The target was a bacterial VRR-NUC domain protein. Its binding site spanned helical surface, a short stretch of strand and the adjoining loops, where charged side chains lay among small and aliphatic ones.

Target sequence: MRHGPEIRERVIEAHLVMRVRAAGGVAYKFTSPARRSVPDRIVIFPRRIVFVEVKRPGGTLTLAQAREHERLRALGCDVRMIDSRVAIDRFIAEIKS

The binder was an antibody Fv, with this starting sequence: VH: QVQLQESGPGLVKPSETLSLTCTVSGFSLSDIALHWVRQAPGKGLEWLGVITLTGRIYYNTPFTSRLTISVDTSKNQFSLKLSSVTAADTAVYYCARQDVNQNSHWGQGTLVTVSS VL: EIVLTQSPDFQSVTPKEKVTITCRASQSVGNQLHWYQQKPDQSPKLLIKHAYDLVSGIPSRFSGSGSGTDFTLTINSLEAEDAATYYCQQGYKSRYTFGQGTKLEIK

In silico complex, binder last:
């Protein structure tokens, strides 16, 4: 199912940052000089770190992103792709549980 | 449009090596993660191993000494070899692919019977 | 190894009723929990990925919930075609396991 074009990736990302902050965490912009396809954000809560790739509704990972996410998961990292406010709300509820 | 077809002998003798091939059409093998999964008659699904999107190979722990998974990108083939088979290795063997969106697509499976 | 334990092993259900199947992981898998349907003599079919994401083409009567260690698959109004065996699967750290399966039959 295709999402409407009125919701852009930056709106989803801003919602993530707001909800993470309200839940007591931080969602820092994540970059790596050596790796171009790293997740957009590192989300940090006490004793919990989650990498988050933000996409517009209905968006998909590039192959390079998917490969990098697999490398990180193989090292034991929690890596998520989130493309909706509902997905963010579910993510926050999971953190609080 | 994407197809996965398992092939190999239907009967293998105990102590020998079971060899299977999965032929993939419609995609380059380097663009997908590829799994082998088996199912003994009347039993549940058992994961055997994967070649990931980054080319790393992981095996299910009980199989690490007997199982080899490989690809031949020039033939678009994904292969399994399981050595020293017993009747417990009788199962339907599936190959499956996983795309970048985490969707999975499975072959029809092939029955391998281990019997004298 | 992460063990997935499903409940129940078997359930006989009247059409139009709500069905709930649970999956418990021996340690947290975050949201890396997926649900498959397998009908007799067929390959497994992915229903739900990442605990709640309904796969395109799967009827909306299927839904998933849960996170961490406790997950649920719900069929809100069972149809005759839903008679099948259902498996949960986790993929944490690129190491995969399946639950033992839940067989649903129609009364």
């Amino acid at each position: 199912m295709r999402h409407g074009p009125e919701i852009r990736e930056r709106v989803i990302e801003a919602h993530l940052v707001m909800r993470v902050r309200a839940a007591g965490g931080v969602a820092y912009k994540f970059t790596s000089p050596a790796r171009r396809s790293v997740p957009d954000r590192i989300v940090i809560f006490p004793r919990r770190i989650v990498f988050v790739e933000v996409k517009r509704p209905g968006g998909t990972l590039t192959l390079a992103q998917a490969r990098e996410h697999e490398r990180l998961r193989a090292l034991g990292c929690d890596v998520r792709m989130i493309d909706s406010r509902v997905a963010i709300d579910r993510f926050i509820a999971e953190i609080k549980s | 449009q994407v197809q996965l077809q398992e092939s190999g002998p239907g009967l293998v003798k105990p102590s020998e090596t079971l060899s299977l091939t999965c032929t993939v059409s419609g995609f380059s093998l380097s663009d997908i993660a590829l799994h082998w999964v088996r199912q003994a008659p009347g039993k549940g699904l058992e994961w055997l191993g994967v070649i990931t999107l980054t080319g790393r190979i992981y095996y299910n722990t009980p199989f690490t000494s007997r199982l080899t998974i490989s690809v031949d990108t020039s033939k678009n083939q994904f292969s399994l070899k399981l050595s020293s088979v017993t009747a417990a290795d009788t199962a339907v063997y599936y190959c499956a692919r996983q795309d970048v969106n985490q969707n999975s697509h499975w072959g029809q499976g092939t029955l391998v019977t281990v019997s004298s | 190894e992460i063990v997935l334990t499903q409940s129940p092993d078997f359930q006989s259900v009247t059409p139009k009723e709500k069905v709930t199947i649970t999956c418990r992981a021996s340690q947290s898998v975050g949201n890396q929990l997926h649900w498959y349907q397998q009908k007799p003599d067929q390959s497994p079919k992915l229903l739900i990925k990442h605990a709640y994401d309904l796969v395109s083409g799967i009827p909306s009567r299927f839904s998933g919930s849960g996170s961490g260690t406790d997950f649920t698959l719900t069929i809100n109004s069972l149809e005759a075609e839903d008679a099948a065996t259902y498996y949960c699967q986790q993929g944490y750290k690129s190491r995969y396991t399946f639950g033992q399966g839940t067989k649903l039959e129609i009364k």

All structures and binding effects described here were computed, and none was measured. Binder residues carry H: for the heavy chain or L: for the light chain, target residues have no prefix, and numbering is sequential along each chain.

In the starting model, CDR-H2 lay against the helix bearing A66, R67, E70 and R71, while CDR-H1 and CDR-H3 reached T60, L63 and nearby residues. The light chain touched G76, R90 and E94. Each mutant was made from, and compared with, the best design up to that point, called the working design.

A mutant carrying H:L53S, L:N31I and L:Y52F was built from the starting design and was predicted to be much the weaker binder. H:L53 had rested on A66 and formed backbone hydrogen bonds with R67 and E70, L:N31 had grazed R80, and L:Y52 had lain against R90. Serine gives up most of leucine's nonpolar surface, and the other edits remove polar groups. The mutant could not be placed reliably on the target, however, and no single edit could be blamed.

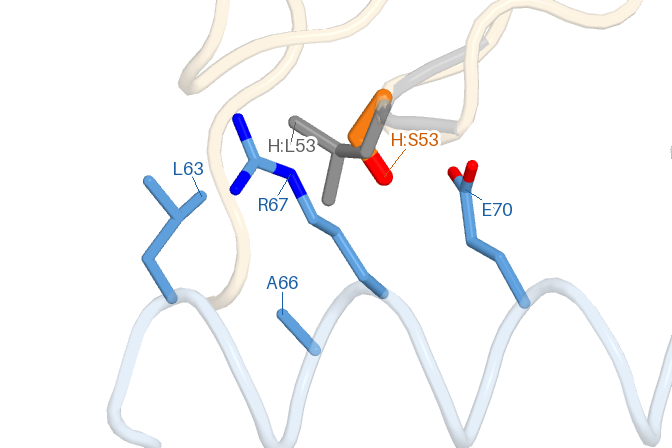
H:L53S overlaid on the earlier pose, with the old side chain gray, the new one orange, and target residues L63, A66, R67 and E70 blue. Each close-up shows one of several predicted models, with close polar atoms joined by dashes; only those that persist from model to model count as bonds in the text.

Relative to the working design, H:D31I, H:N101Y and L:K93Y together made the predicted interaction far weaker. The original residues had touched L63, T60 and G76, respectively, from three different loops. Branched or aromatic replacements may have fitted poorly there, but no trustworthy model of the complex emerged to show it.

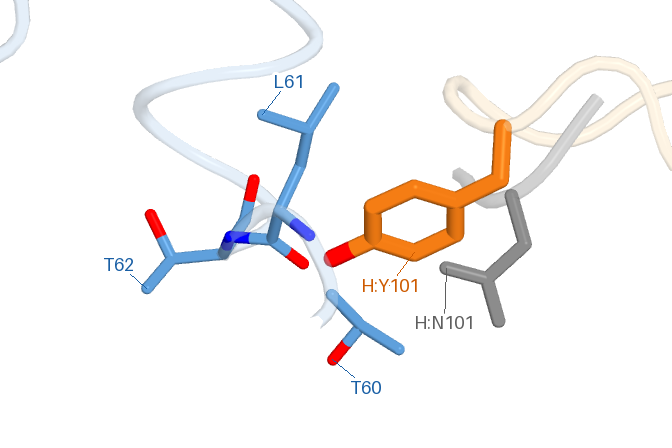
H:N101Y superimposed on the earlier pose, beside target T60, L61 and T62.

Computed affinity following L:Y52E alone turned out far lower. The CDR-L2 tyrosine had packed against R90, and with glutamate the binding geometry became uncertain. Although a carboxylate can pair with arginine, an aromatic ring offers it a broad face to lie on, and the result suggested that opposite charge was no substitute. The starting design remained in place.

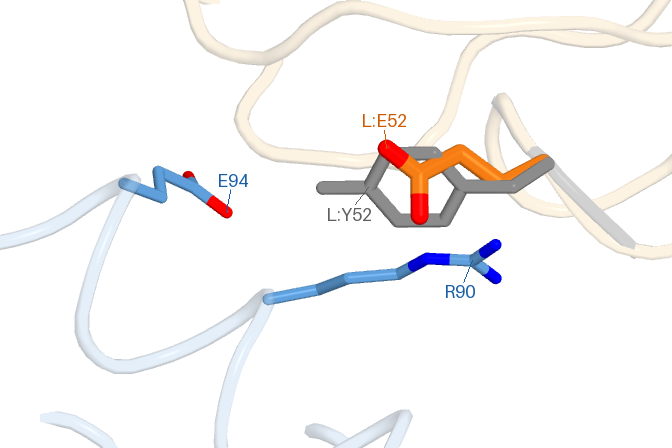
L:Y52E laid onto the earlier pose, near target R90 and E94.

Predicted affinity for the L:N31Y mutant went up, and it became the working design. Where the CDR-L1 asparagine had only brushed R80, tyrosine packed against D78 and hydrogen-bonded to R48, so its longer reach plausibly helped. The binder also shifted, bringing H:V100 onto L61, H:N101 onto M81 and L:Q32 onto R73, while losing backbone hydrogen bonds to R67 and E70. The gain may therefore have belonged to the whole rearrangement.

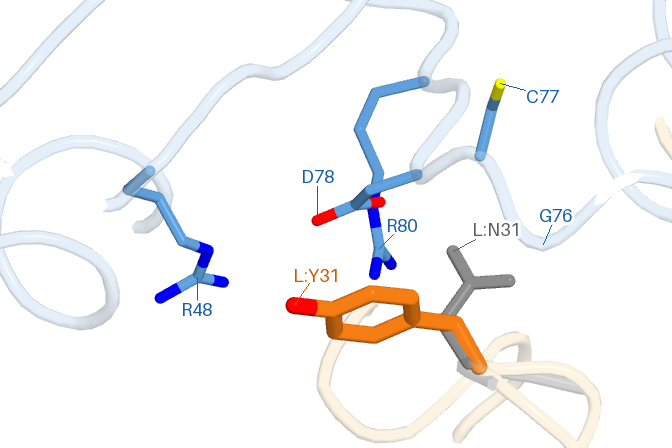
L:N31Y with target R48, D78 and R80, the old binder overlaid on the new pose.

The L:G30L mutant was predicted to be roughly affinity-preserving. Glycine had made no lasting contact, whereas leucine reached D78. As the pose moved, H:S30 regained its backbone hydrogen bond to R67 and H:T52 bonded to E70, but H:N101 left M81 and L:H50 lost contacts with R73 and R80. Gains and losses apparently cancelled, and the edit was not adopted.

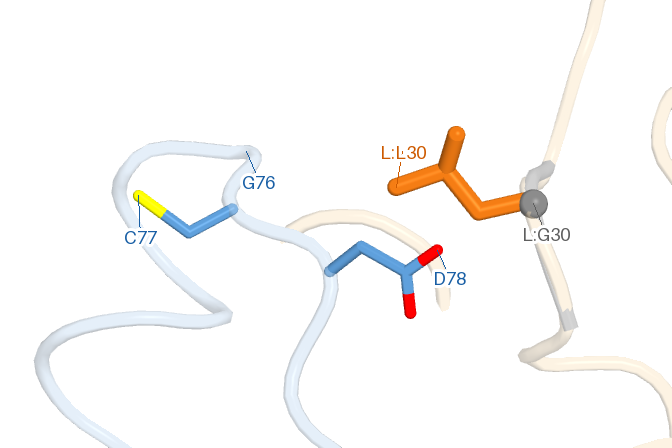
L:G30L beside target G76, C77 and D78, with the old binder laid onto the new pose.

Versus the working design, the mutant with H:Q102W, L:Y31K and L:Y92F was expected to be a much weaker binder. L:Y31 had engaged R48 and D78, while H:Q102 and L:Y92 had only skimmed R73 and A74. Lysine removed the ring and may have brought positive charge too near R48 and R80, and tryptophan demands far more room than glutamine. Without a dependable pose, both explanations remained conjecture.

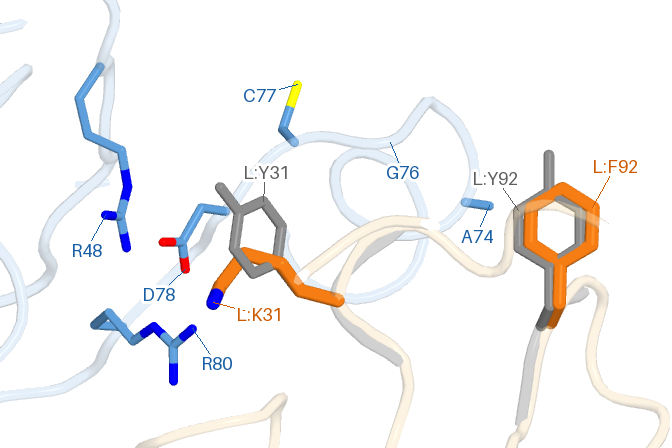
L:Y31K and L:Y92F on the earlier pose, with target residues including R48, A74, D78 and R80.

A mutant combining H:D31L, L:Y31W and L:Q32Y was built from the same working design and was modelled as by far the weaker binder. Locally the changes looked productive. H:L31 packed against L63, which aspartate had scarcely reached, and L:Y32 kept the R73 contact while adding D78 and hydrogen bonds to the backbone of C77 and V79. However, L:W31 traded R48 and D78 for R80, and in the shifted pose CDR-H3 lost its hold on L61 and M81. Those losses may have outweighed the additions, though the edits could not be judged separately.

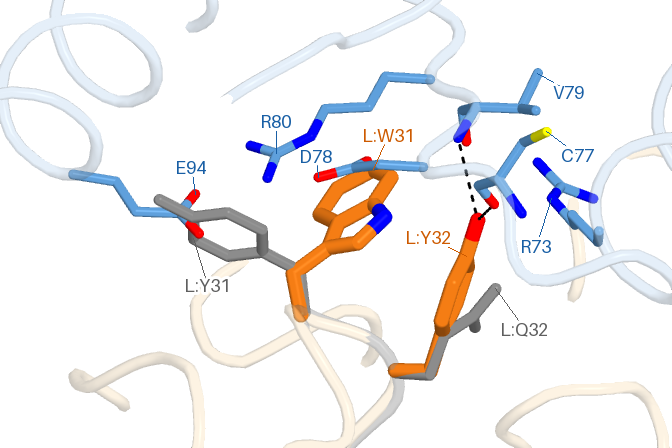
L:Y31W and L:Q32Y among target R73, C77, D78, V79 and R80, with the old binder on the new pose.

Relative to the working design, H:I32V, H:T54L and L:G30L made the computed interaction stronger, and all three were carried forward. H:T54 had touched only R67, but leucine spread across R67, E70 and R71. Such charged residues have hydrocarbon stems, which neighbouring helical turns can present as a nonpolar patch. L:L30 again met D78, and heavy position 32 made no steady contact with either side chain. The pose shifted, and L:Y31 lost its hydrogen bond to R48. Since L:G30L alone had been neutral, H:T54L was a plausible contributor, but no mutant isolated it.

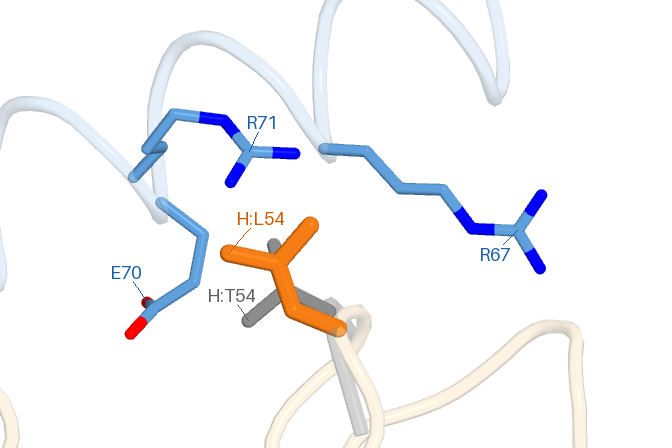
H:T54L against target R67, E70 and R71, with the old binder superimposed on the new pose.

Modelled affinity following L:K93D turned out far lower. The CDR-L3 lysine had lain across A74, L75 and G76 at the end of a helix, whereas aspartate made no sustained contact. The carboxyl end of a helix exposes carbonyl oxygens and generally favors positive charge, so a short acidic residue probably suited it in neither reach nor sign. New hydrogen bonds from CDR-H2 to E70 in the altered pose did not compensate.

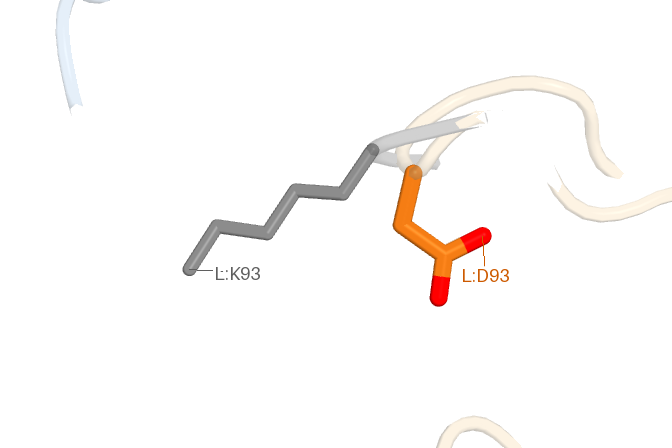
L:K93D with the old binder laid onto the new pose and no target residue near enough to be drawn.

Predicted affinity for the mutant bearing H:T52I, H:L54Y and L:Y92L went down sharply. H:T52 had touched E70, H:L54 had covered R67, E70 and R71, and L:Y92 had rested on G76. Enlarging two neighbouring CDR-H2 residues may have crowded the helix, or the lost light-chain ring may have mattered. The complex was too uncertain to distinguish these possibilities.

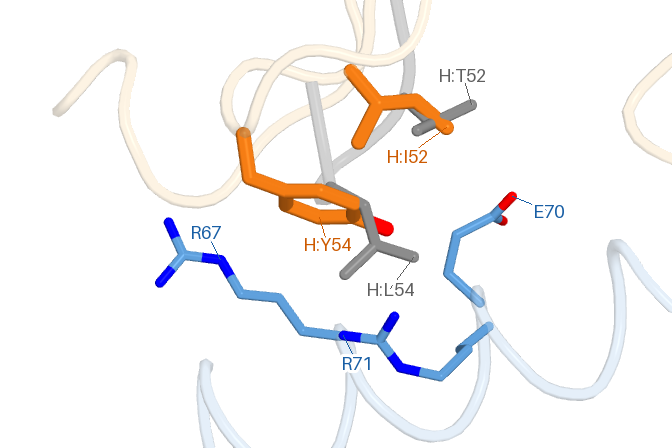
H:L54Y and H:T52I overlaid on the earlier pose, facing target R67, E70 and R71.

The H:V100F mutant was classed by prediction as essentially affinity-preserving. Phenylalanine retained valine's contacts with L63 and A66 and extended to L61 and T62, while H:D31 gained a salt bridge with R67. The contacts did not explain why this broader footprint brought no benefit, and the working design kept valine.

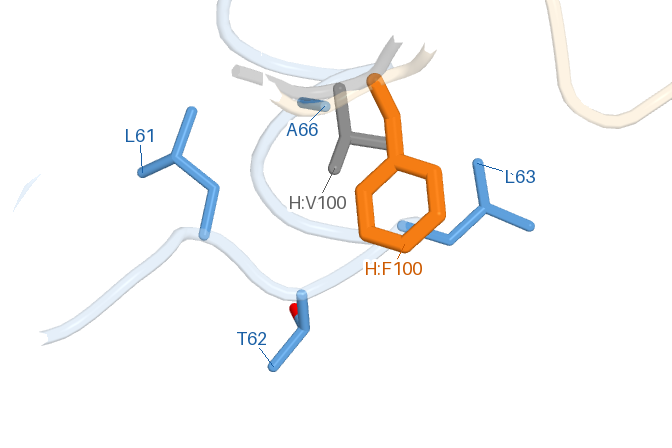
H:V100F beside target L61, T62, L63 and A66.

Versus the working design, the L:L30V mutant was expected to be the weaker binder. Both side chains touched D78, and L:Q32 even gained a contact with R73, so no lost partner accounted for the decline. Valine is shorter and branches next to the backbone, which may have suited the loop or its packing less well. Leucine stayed.

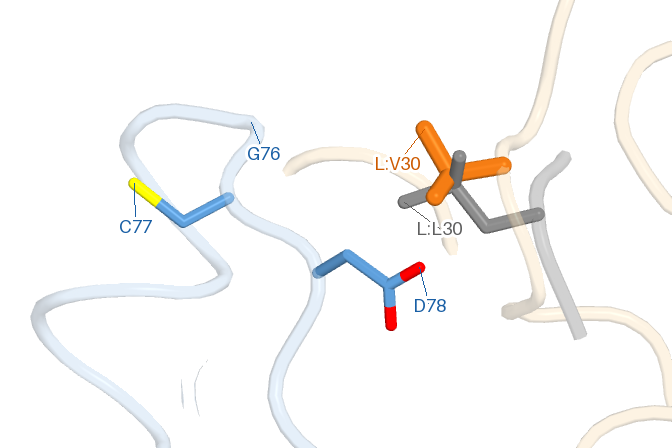
L:L30V next to target G76, C77 and D78.

The L:Y31N mutant was built from the working design and was predicted to be the stronger binder, so the starting asparagine was reinstated. Tyrosine, no longer bonded to R48, had been lying against V79 and R80 with a hydrogen bond to the V79 backbone. Asparagine touched only R80, and L:K93 lost L75, but L:Y52 gained a backbone hydrogen bond to R90 and a hydrogen bond to E94. The smaller residue perhaps let CDR-L2 settle more closely. Because the opposite edit had helped earlier, the preference here evidently depended on the three intervening edits.

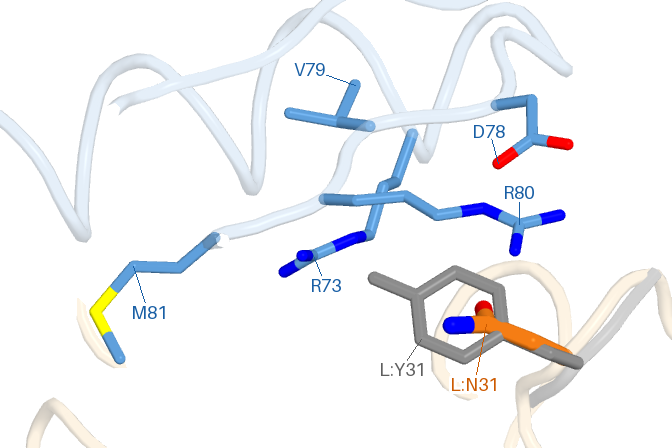
L:Y31N with target R73, D78, V79, R80 and M81.

Relative to this new working design, L:N31D made the predicted interaction neither clearly stronger nor weaker. Aspartate kept the packing against R80 and added a salt bridge to it, but sat close to the likewise negative D78, and L:Y52 lost its hydrogen bonds to R90 and E94. These costs seemingly offset the attraction, and asparagine was retained.

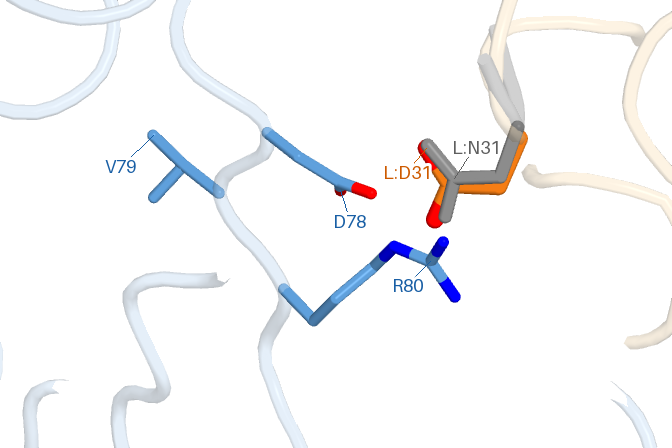
L:N31D near target D78, V79 and R80.

Computed affinity following H:S30W, H:L53D and H:N101L turned out far lower. H:S30 had made a backbone hydrogen bond to R67, H:L53 had covered A66 while bonding through backbone to R67 and E70, and H:N101 had touched T60 and bonded to the L61 backbone. No reliable pose was obtained. Aspartate would be a poor partner for alanine with E70 nearby, leucine lacks asparagine's amide, and tryptophan might crowd the helix, but their separate costs were unknown.

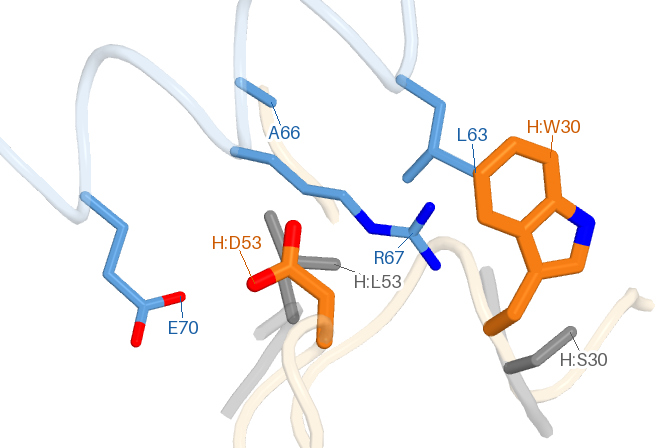
H:L53D and H:S30W placed on the earlier pose, with target L63, A66, R67 and E70.

The best design overall was the one produced by L:Y31N, which differed from the start by H:I32V, H:T54L and L:G30L. It was predicted to bind far better than the starting design, and its interface was modelled with confidence.

Final sequence: VH: QVQLQESGPGLVKPSETLSLTCTVSGFSLSDVALHWVRQAPGKGLEWLGVITLLGRIYYNTPFTSRLTISVDTSKNQFSLKLSSVTAADTAVYYCARQDVNQNSHWGQGTLVTVSS VL: EIVLTQSPDFQSVTPKEKVTITCRASQSVLNQLHWYQQKPDQSPKLLIKHAYDLVSGIPSRFSGSGSGTDFTLTINSLEAEDAATYYCQQGYKSRYTFGQGTKLEIK

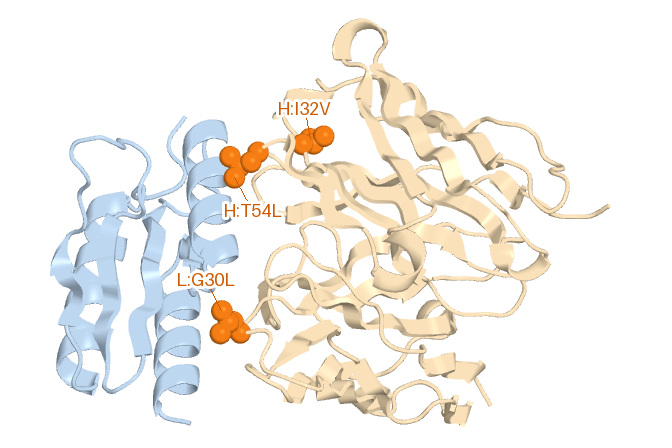
The whole final complex, with the target pale blue, the binder pale orange and the side chains that differ from the start as orange spheres.

On the heavy chain, the predictions favored aliphatic side chains supported by hydrogen bonds along the helix from L63 to R71. H:L53 and H:L54 covered A66, R67, E70 and R71, while the small polar H:S30 and H:T52 bonded to R67 and E70, and H:N101 held the loop at T60 and L61. These positions were varied only in combination, so their individual requirements remained inferences. H:V100 sufficed against L63 and A66, where phenylalanine was tolerated without gain.

On the light chain, single edits gave firmer guidance. The predictions favored tyrosine over glutamate at L:52 against R90 and E94, lysine over aspartate at L:93 near A74, and leucine over valine at L:30 against D78. In the final setting, L:31 was best served by a small polar residue against R80. The changes to avoid were acidic replacements at L:52 and L:93 and, less certainly, several bulky substitutions at once or a short polar residue at H:53. An added contact or salt bridge did not by itself raise predicted affinity, and each had to be weighed against what changed elsewhere in the interface.